Q: The target is a peptidase inhibitor family I36 protein from Actinomycetes: MPTAAASASECGGGLVCIFNEANFGGFLGSRGPGIGIMNVSRNANDKMSSWINNTGGHAAWYQHANGGGKCHTMTPFSNNNYVGWWSNDTLTSWRTNRGC

The starting antibody Fv, numbered sequentially along each chain, is: VH: EVQLVQSGAEVKKPGESLKISCKGSGYTFTKYRIGWVRQMPGKGLEWMGIIDPGDSQTRYSPSFQGQVTISADKSISTAYLQWSSLKASDTAMYYCARDMKSGGYKNLFLYWGQGTLVTVSS VL: QSVLTQPPSVSGAPGQRVTISCTGSSSNIGAWSNVHWYQQLPGTAPKLLIYGDNVRSSGVPDRFSGSKSGTSASLAITGLQSEDEADYYCQSIDESLDAMVFGGGTKLTVL

A model of the two together, with the target as the first chain:
């Protein structure tokens, strides 16, 4: 785990968090559980490379605004240190109240 | 205007090397990925691979991994497809195409080059 | 054998409606991947027709439409015209192959 553990500490318990860089670098934002689809700000749009789900619930992130396009599930108490070359920098909206 | 202009047709013999080019203009070259697509005579489109010219990272179709090299020279806004040793079965039309990367859509081709016909005769 | 399966040919008379299917799997269309459609007129490069499952590219008439359900997608052409005679390809991303994938292509003949 290179610098990931230090950056990951920004994602407190009970939060789902998104990061600009792989391995949890460059914190972009967080949300508590149970929240419906919300578009990210212009500054966070199309920037996510990694995420952490520190909640007991499923969450999801989407390629387009308003829950459109390709959907990716964030399973409870899990993380993804790199969302993949095809999906990298595509997050536009997300939710914390259910998966895909 | 976005344009992709490919190098001219090639007639080669088996065993020869070849490097064909695709020059992009009318946009910032390093911000968009360039893919290569083969079409054998009378056959369908086959994705060969794609390059991000900003960092030179590539992805290849499993069918083409190790068979060709995709590269780019960002100083002249040009992507390349290269064979070290051509086979007769490489006879085909080769297209370059640019990722759309617009309105939240990625991983599809909006702009296409005119094609480069490569004929490899034994 | 193409990852995305299309019928090799379809035909219709002018003014009729035809559909072209694109059957995928859980590693591509079934994994929520977008489906895009290209038209290739004889002797020309492919042209983007439909993207994001159902959005028409600029200049494409509204008699072309796309849809997606489950692991399959469909291109519909209504009011068929002789200039619609072309090859049509679907395209998506396959997560298992880590690759872009095209369908095998469908030749549309206007009778």
């Amino acid at each position: 785990m290179p610098t990931a553990a230090a950056s990951a500490s920004e994602c407190g318990g009970g939060l789902v968090c998104i990061f600009n860089e792989a391995n949890f670098g460059g914190f972009l934002g967080s949300r508590g559980p149970g929240i419906g689809i919300m578009n990210v700000s212009r500054n966070a749009n199309d920037k996510m490379s990694s995420w952490i789900n520190n909640t007991g619930g499923h969450a999801a992130w989407y390629q387009h605004a308003n829950g459109g396009g390709k959907c990716h599930t964030m399973t409870p108490f899990s993380n993804n240190n790199y969302v993949g070359w095809w999906s990298n920098d595509t997050l536009t909206s997300w939710r914390t109240n259910r998966g895909c | 205007e976005v344009q992709l202009v490919q190098s001219g047709a090639e007639v080669k013999k088996p065993g020869e090397s070849l490097k064909i080019s695709c020059k992009g203009s009318g946009y910032t070259f390093t911000k968009y990925r360039i893919g290569w697509v083969r079409q054998m005579p009378g056959k369908g489109l086959e994705w060969m691979g794609i390059i991000d010219p900003g960092d030179s990272q590539t992805r290849y179709s499993p069918s083409f991994q190790g068979q060709v090299t995709i590269s780019a020279d960002k100083s002249i806004s040009t992507a390349y497809l290269q064979w070290s040793s051509l086979k007769a079965s490489d006879t085909a039309m080769y297209y370059c195409a640019r990722d759309m990367k617009s309105g939240g859509y990625k991983n599809l081709f909006l702009y296409w080059g005119q094609g480069t016909l490569v004929t490899v005769s034994s | 054998q193409s990852v995305l399966t299309q019928p090799p040919s379809v035909s219709g008379a002018p003014g009729q409606r035809v559909t072209i299917s694109c059957t995928g799997s859980s590693s591509n269309i079934g994994a929520w991947s977008n489906v895009h459609w290209y038209q290739q007129l004889p002797g020309t490069a492919p042209k983007l027709l439909i993207y994001g499952d159902n959005v028409r590219s600029s200049g494409v008439p509204d008699r072309f439409s796309g849809s997606k359900s489950g692991t399959s997608a469909s291109l519909a052409i209504t009011g068929l015209q002789s200039e619609d005679e072309a090859d049509y390809y679907c395209q998506s991303i396959d997560e298992s192959l880590d690759a872009m994938v095209f369908g095998g292509g469908t030749k549309l003949t206007v009778l």

A: Every structure here, and every gain, loss or neutral effect, is computed rather than measured.

Q: What happens with R to Y at heavy-chain position 59 and N to M at light-chain position 34?

A: This mutant ranks worse, so the starting design stays. The replacements remove a positive charge from CDR-H2 and a polar amide from CDR-L1. Neither design is placed reliably on the target, so contacts cannot explain the difference.

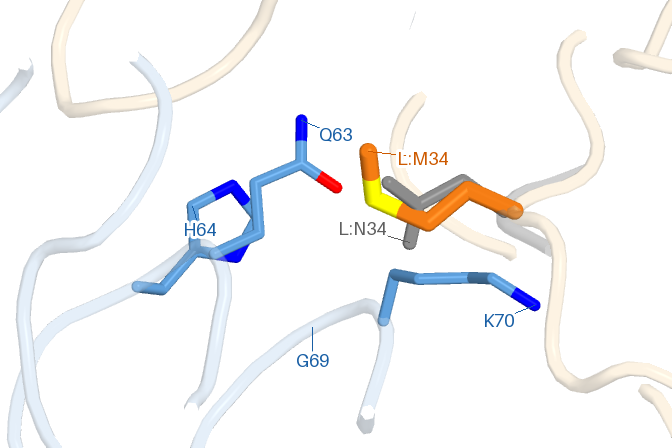
Light-chain N to M at position 34 is shown with the old side chain gray, the new one orange, and target Q63, H64, G69 and K70 blue. Only one of the repeated predictions is pictured each time, with dashes for its possible hydrogen bonds; the text goes by what most predictions agree on, which may be fewer bonds.

Q: And G to N at heavy-chain position 104?

A: Predicted affinity rises, making this the best design so far. The antibody now has a well-defined placement, with heavy-chain N104 in CDR-H3 resting against target H64. Asparagine adds a side chain and restricts the backbone more than glycine, and either could help in this setting.

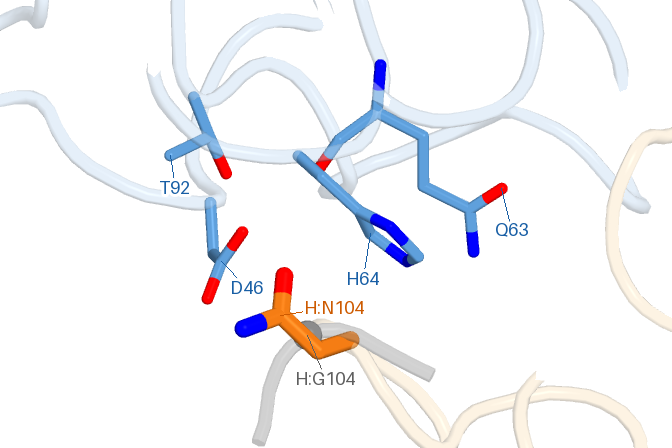
Heavy-chain G to N at position 104 appears with target D46, Q63, H64 and T92.

Q: Building on that, what about G to Y at heavy-chain position 103 and I to Y at light-chain position 93?

A: The calculation strongly disfavors the pair, and it is dropped. Heavy-chain G103 makes a backbone-to-backbone hydrogen bond with target D89, while light-chain I93 in CDR-L3 lies against target W86. The mutant has no dependable placement. A bulky ring might crowd either site, but the effects cannot be separated.

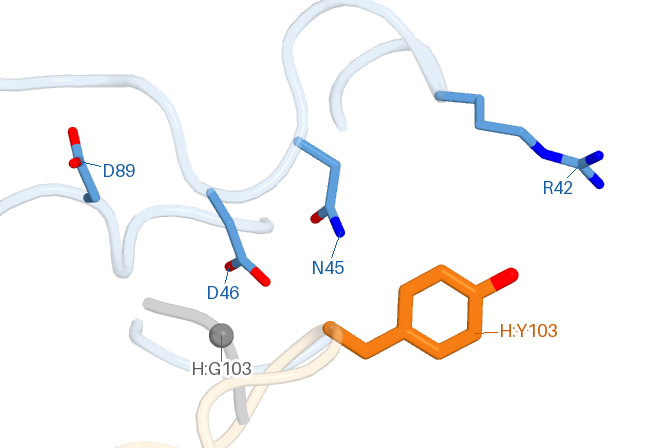
Heavy-chain G to Y at position 103 is drawn with target R42, N45, D46 and D89.

Q: How do light-chain N to D at position 34 and I to V at position 93 fare?

A: They are predicted to be harmless but bring no clear gain, and are not kept. Light-chain N34 hydrogen bonds to target Q63, and aspartate reaches H64 too. The smaller valine still meets target W86. Heavy-chain N104 gains backbone hydrogen bonds to target D46, Q63 and H64, but light-chain E95 loses its salt bridge with target K70. These changes may cancel.

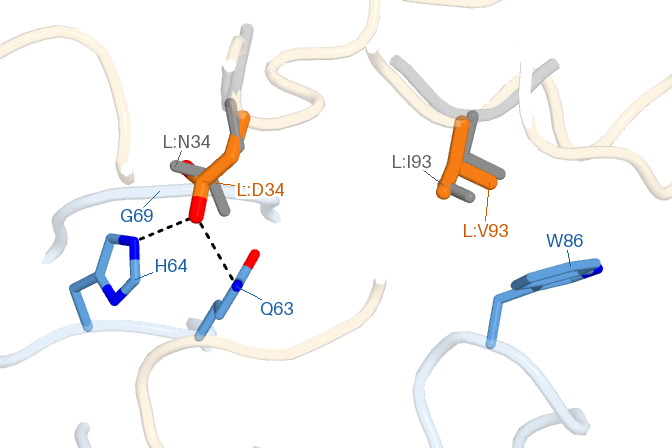
Light-chain N to D at position 34 and I to V at position 93 appear with target Q63, H64, G69 and W86.

Q: What about heavy-chain G to Y at position 103 with N to L at position 104?

A: Predicted affinity falls sharply, so both are discarded. The original residues contact target D89 and H64, respectively, whereas the mutant's placement is uncertain. Both mutants with heavy-chain Y103 fare badly, suggesting that the loop needs glycine's small size or flexibility there, though neither isolates that replacement.

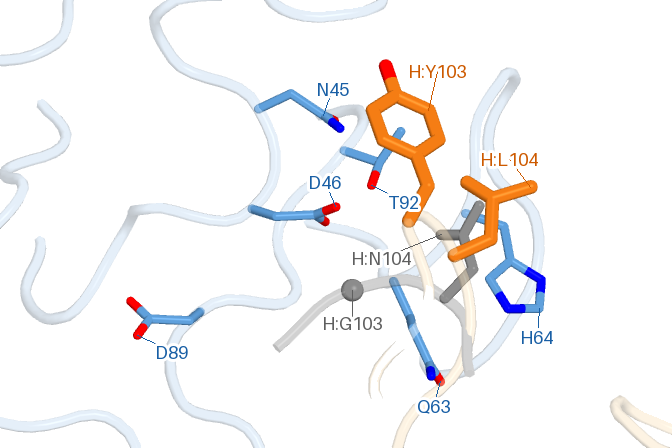
Heavy-chain G to Y at position 103 and N to L at position 104 are overlaid on the earlier pose with target D46, Q63, H64 and D89.

Q: And S to N at heavy-chain position 102 with D to W at light-chain position 98?

A: This mutant ranks far worse and is set aside. Beforehand, heavy-chain S102 touches target D89 and light-chain D98 hydrogen bonds to target W86. Afterward, no contacts can be trusted. Tryptophan is much larger than aspartate and lacks its acceptor oxygens, a plausible cost, although the heavy-chain replacement may contribute.

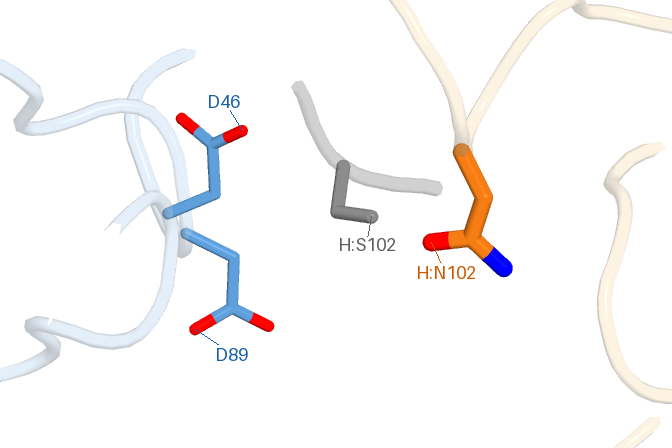
Heavy-chain S to N at position 102 is overlaid on the earlier pose with target D46 and D89.

Q: What does A to R at light-chain position 31 do?

A: It is predicted to be harmful, so alanine stays. This CDR-L1 alanine hydrogen bonds through its backbone to target K70. Arginine would bring positive charge near that lysine, but repulsion is only an inference because the mutant's placement is unresolved.

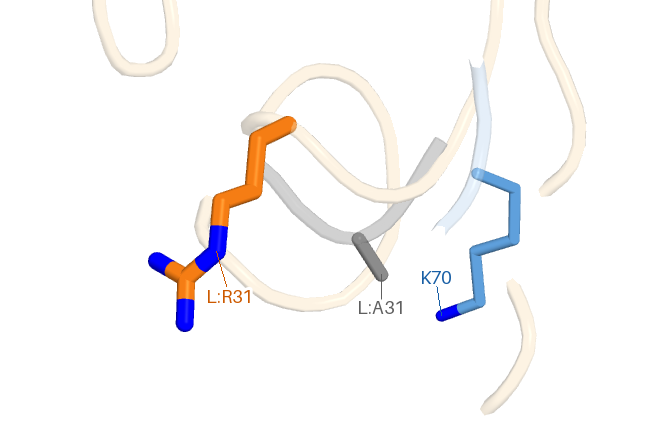
Light-chain A to R at position 31 is overlaid on the earlier pose with target K70.

Q: How about light-chain S to L at position 33 and I to W at position 93?

A: Predicted affinity drops steeply, and neither is retained. Light-chain S33 sits against target G69, and light-chain I93 against target W86. Both replacements add hydrophobic bulk where space may be limited, though the mutant gives no reliable complex to confirm a clash.

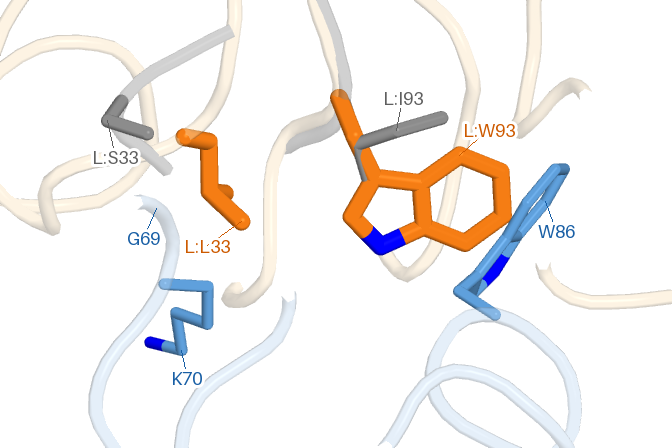
Light-chain S to L at position 33 and I to W at position 93 are overlaid on the earlier pose with target G69, K70 and W86.

Q: What follows from light-chain E to D at position 95 and D to Y at position 98?

A: The pair ranks worse and is dropped. Light-chain E95 forms a salt bridge with target K70, and light-chain D98 bonds to target W86, but the mutant's contacts are uncertain. The first replacement keeps its charge, while the second trades a small acid for an aromatic ring, making it the likelier cause.

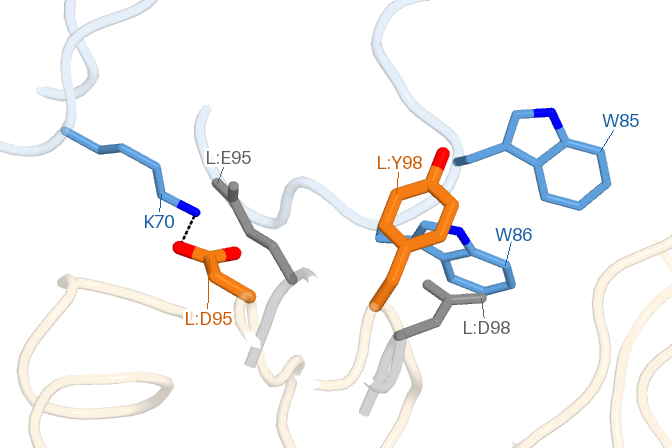
Light-chain E to D at position 95 and D to Y at position 98 appear with target K70, W85 and W86.

Q: And K to L at heavy-chain position 106?

A: The calculation strongly disfavors it, so lysine stays. This CDR-H3 lysine hydrogen bonds to the backbone of target W85 and N88 and lies against W86 and T90. Leucine's side chain cannot donate hydrogen bonds, which may explain why this mutant finds no clear placement.

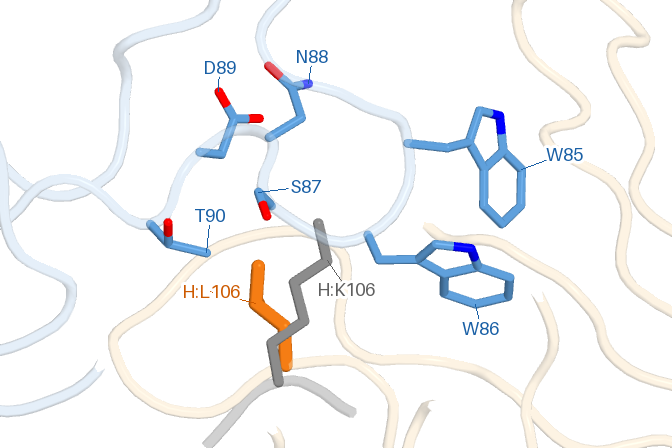
Heavy-chain K to L at position 106 is drawn with target W85, W86, N88 and T90.

Q: What about light-chain N to E at position 34 and E to D at position 95?

A: Together they are predicted to be helpful, and join heavy-chain N104 in the best design so far. Light-chain E34 hydrogen bonds to target Q63 and H64, where asparagine reaches only Q63. Light-chain D95, though shorter, keeps the salt bridge with target K70.

New hydrogen bonds also link heavy-chain N104 to target H64, light-chain S33 to target K70, and the light-chain D98 backbone to target W86, while heavy-chain R59 loses contact with that tryptophan. Reaching the histidine while keeping the salt bridge may be the advantage, but neither replacement earns the credit alone.

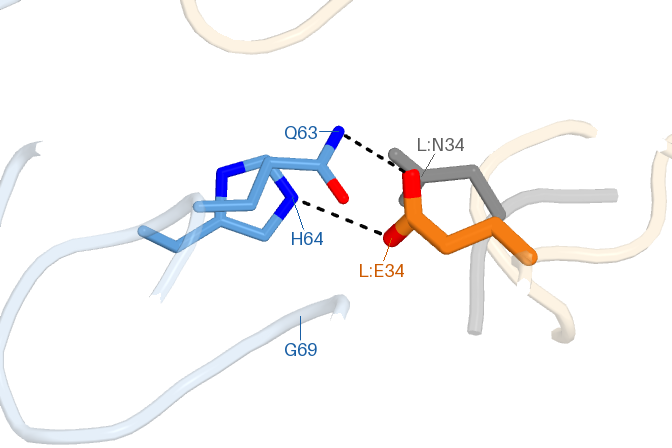
Light-chain N to E at position 34 appears with target Q63, H64 and G69.

Q: From there, how do light-chain I to L at position 93 and D to F at position 98 fare?

A: Predicted affinity falls, and neither is kept. Leucine preserves the packing against target W86. Phenylalanine retains the backbone hydrogen bond to that residue but loses the side-chain one, a plausible cause. Added contacts from heavy-chain R33, R59 and S102 to target W85, W86 and D89, respectively, apparently do not compensate.

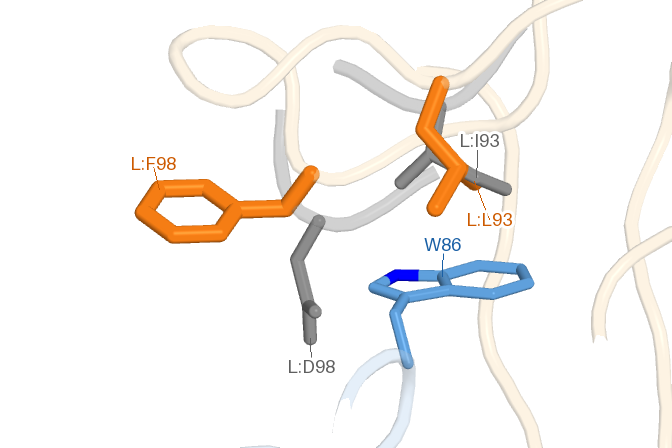
Light-chain I to L at position 93 and D to F at position 98 are drawn with target W86.

Q: What does K to L at heavy-chain position 106 do alongside light-chain E34 and D95?

A: It again ranks far worse and is rejected. Lysine's hydrogen bonds to the backbone of target W85 and N88 disappear, along with its packing against W86, and leucine only grazes target T90. Heavy-chain R59 regains contact with target W86, seemingly too little to replace that anchor.

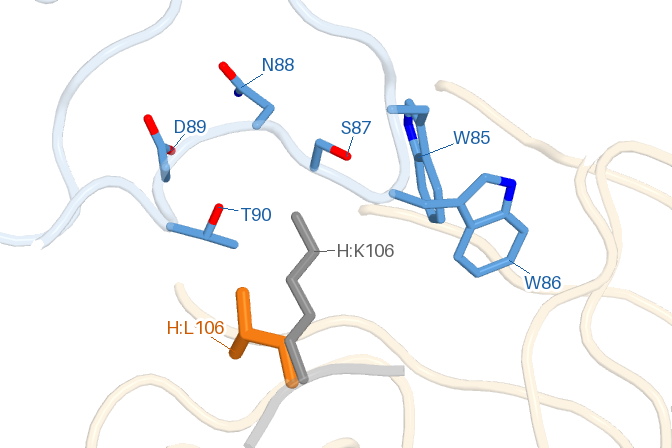
Heavy-chain K to L at position 106 appears with the target stretch from W85 to T90.

Q: And K to D at heavy-chain position 106 with W to G at light-chain position 32?

A: The calculation disfavors this mutant, leaving the best design so far unchanged. Aspartate loses the same lysine contacts and merely brushes target T90. Light-chain W32 spreads its broad ring over target K70, C71 and C100, whereas glycine scarcely reaches K70. Hydrogen bonds from heavy-chain N104 to target H64 and light-chain A31 to target K70 also vanish. Either replacement could account for the decline.

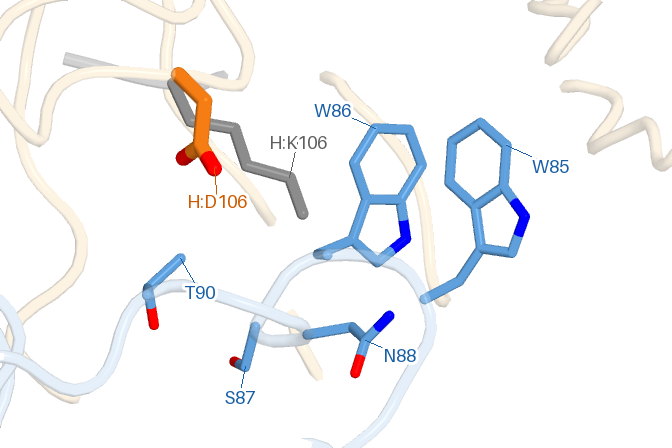
Heavy-chain K to D at position 106 is drawn with target W85, W86, N88 and T90.

Q: What about S to E at heavy-chain position 102 and S to N at light-chain position 33?

A: This mutant ranks better, and both replacements carry forward. Light-chain N33 keeps serine's hydrogen bond to target K70 and adds packing against it. Heavy-chain S102 hardly meets target D89, and glutamate has no stable target contact, so the direct contacts point toward the asparagine without isolating it.

Elsewhere, heavy-chain R33 gains a hydrogen bond to the target W85 backbone as heavy-chain K106 loses its own. Heavy-chain R59 settles against target W86, and heavy-chain N104 loses its hydrogen bond to target H64.

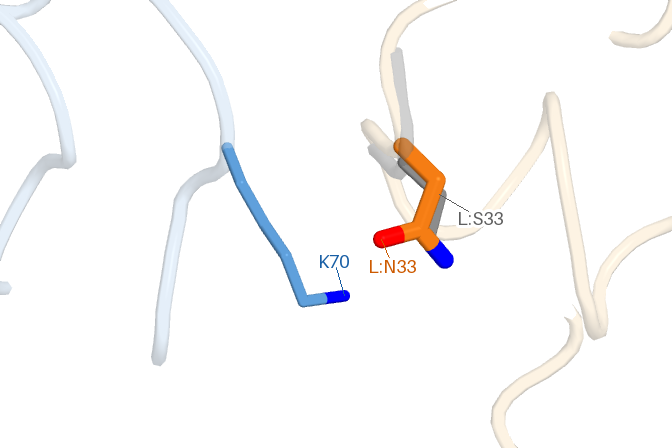
Light-chain S to N at position 33 appears with target K70.

Q: How do heavy-chain N to G at position 104 and K to L at position 106 fare?

A: The calculation favors the pair, and both are kept. Glycine retains the backbone hydrogen bond to target Q63 but gives up asparagine's packing against target H64 and its bond to T92. Leucine rests against target T90, as lysine does, but loses the bond to the target N88 backbone.

These contacts do not explain the gain. Glycine might let the loop accommodate leucine, or lysine may matter less once heavy-chain R33 holds target W85. Since leucine alone is strongly disfavored in earlier designs, its effect appears to depend on its neighbors.

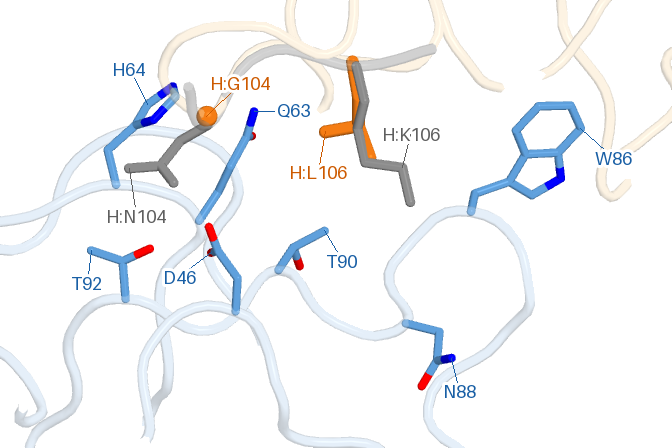
Heavy-chain N to G at position 104 and K to L at position 106 are drawn with target Q63, H64, N88, T90 and T92.

Q: Which design is best overall?

A: That last mutant, which ranks far better than the start: VH: EVQLVQSGAEVKKPGESLKISCKGSGYTFTKYRIGWVRQMPGKGLEWMGIIDPGDSQTRYSPSFQGQVTISADKSISTAYLQWSSLKASDTAMYYCARDMKEGGYLNLFLYWGQGTLVTVSS VL: QSVLTQPPSVSGAPGQRVTISCTGSSSNIGAWNEVHWYQQLPGTAPKLLIYGDNVRSSGVPDRFSGSKSGTSASLAITGLQSEDEADYYCQSIDDSLDAMVFGGGTKLTVL

It carries heavy-chain E102 and L106 and light-chain N33, E34 and D95, with heavy-chain position 104 back at glycine.

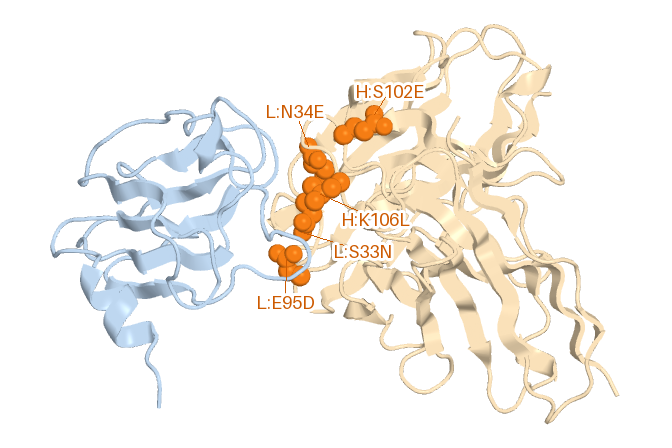
The whole final complex shows the target pale blue, the binder pale orange, and side chains differing from the start as orange spheres.

Q: What does this target want from a binder?

A: The predictions favor enclosing target W85 and W86. Heavy-chain R33, W47, I50, R59 and N107 and light-chain I93 and M100 supply packing, while heavy-chain R33 and N107 and light-chain D98 supply hydrogen bonds.

Around target K70, they favor a light chain offering an acid at position 95, a modest polar side chain at 33, alanine at 31 and a broad aromatic ring at 32. Target Q63 and H64 suit a hydrogen-bonding acid such as light-chain E34, with heavy-chain Y105 against the histidine.

They disfavor arginine at light-chain position 31, and combinations placing aromatics at light-chain positions 93 or 98 or heavy-chain position 103. Heavy-chain positions 104 and 106 are best judged together: leucine against target T90 is favored only in the design that also has heavy-chain G104 and E102 and light-chain N33, while lysine ranks better in the other settings tried.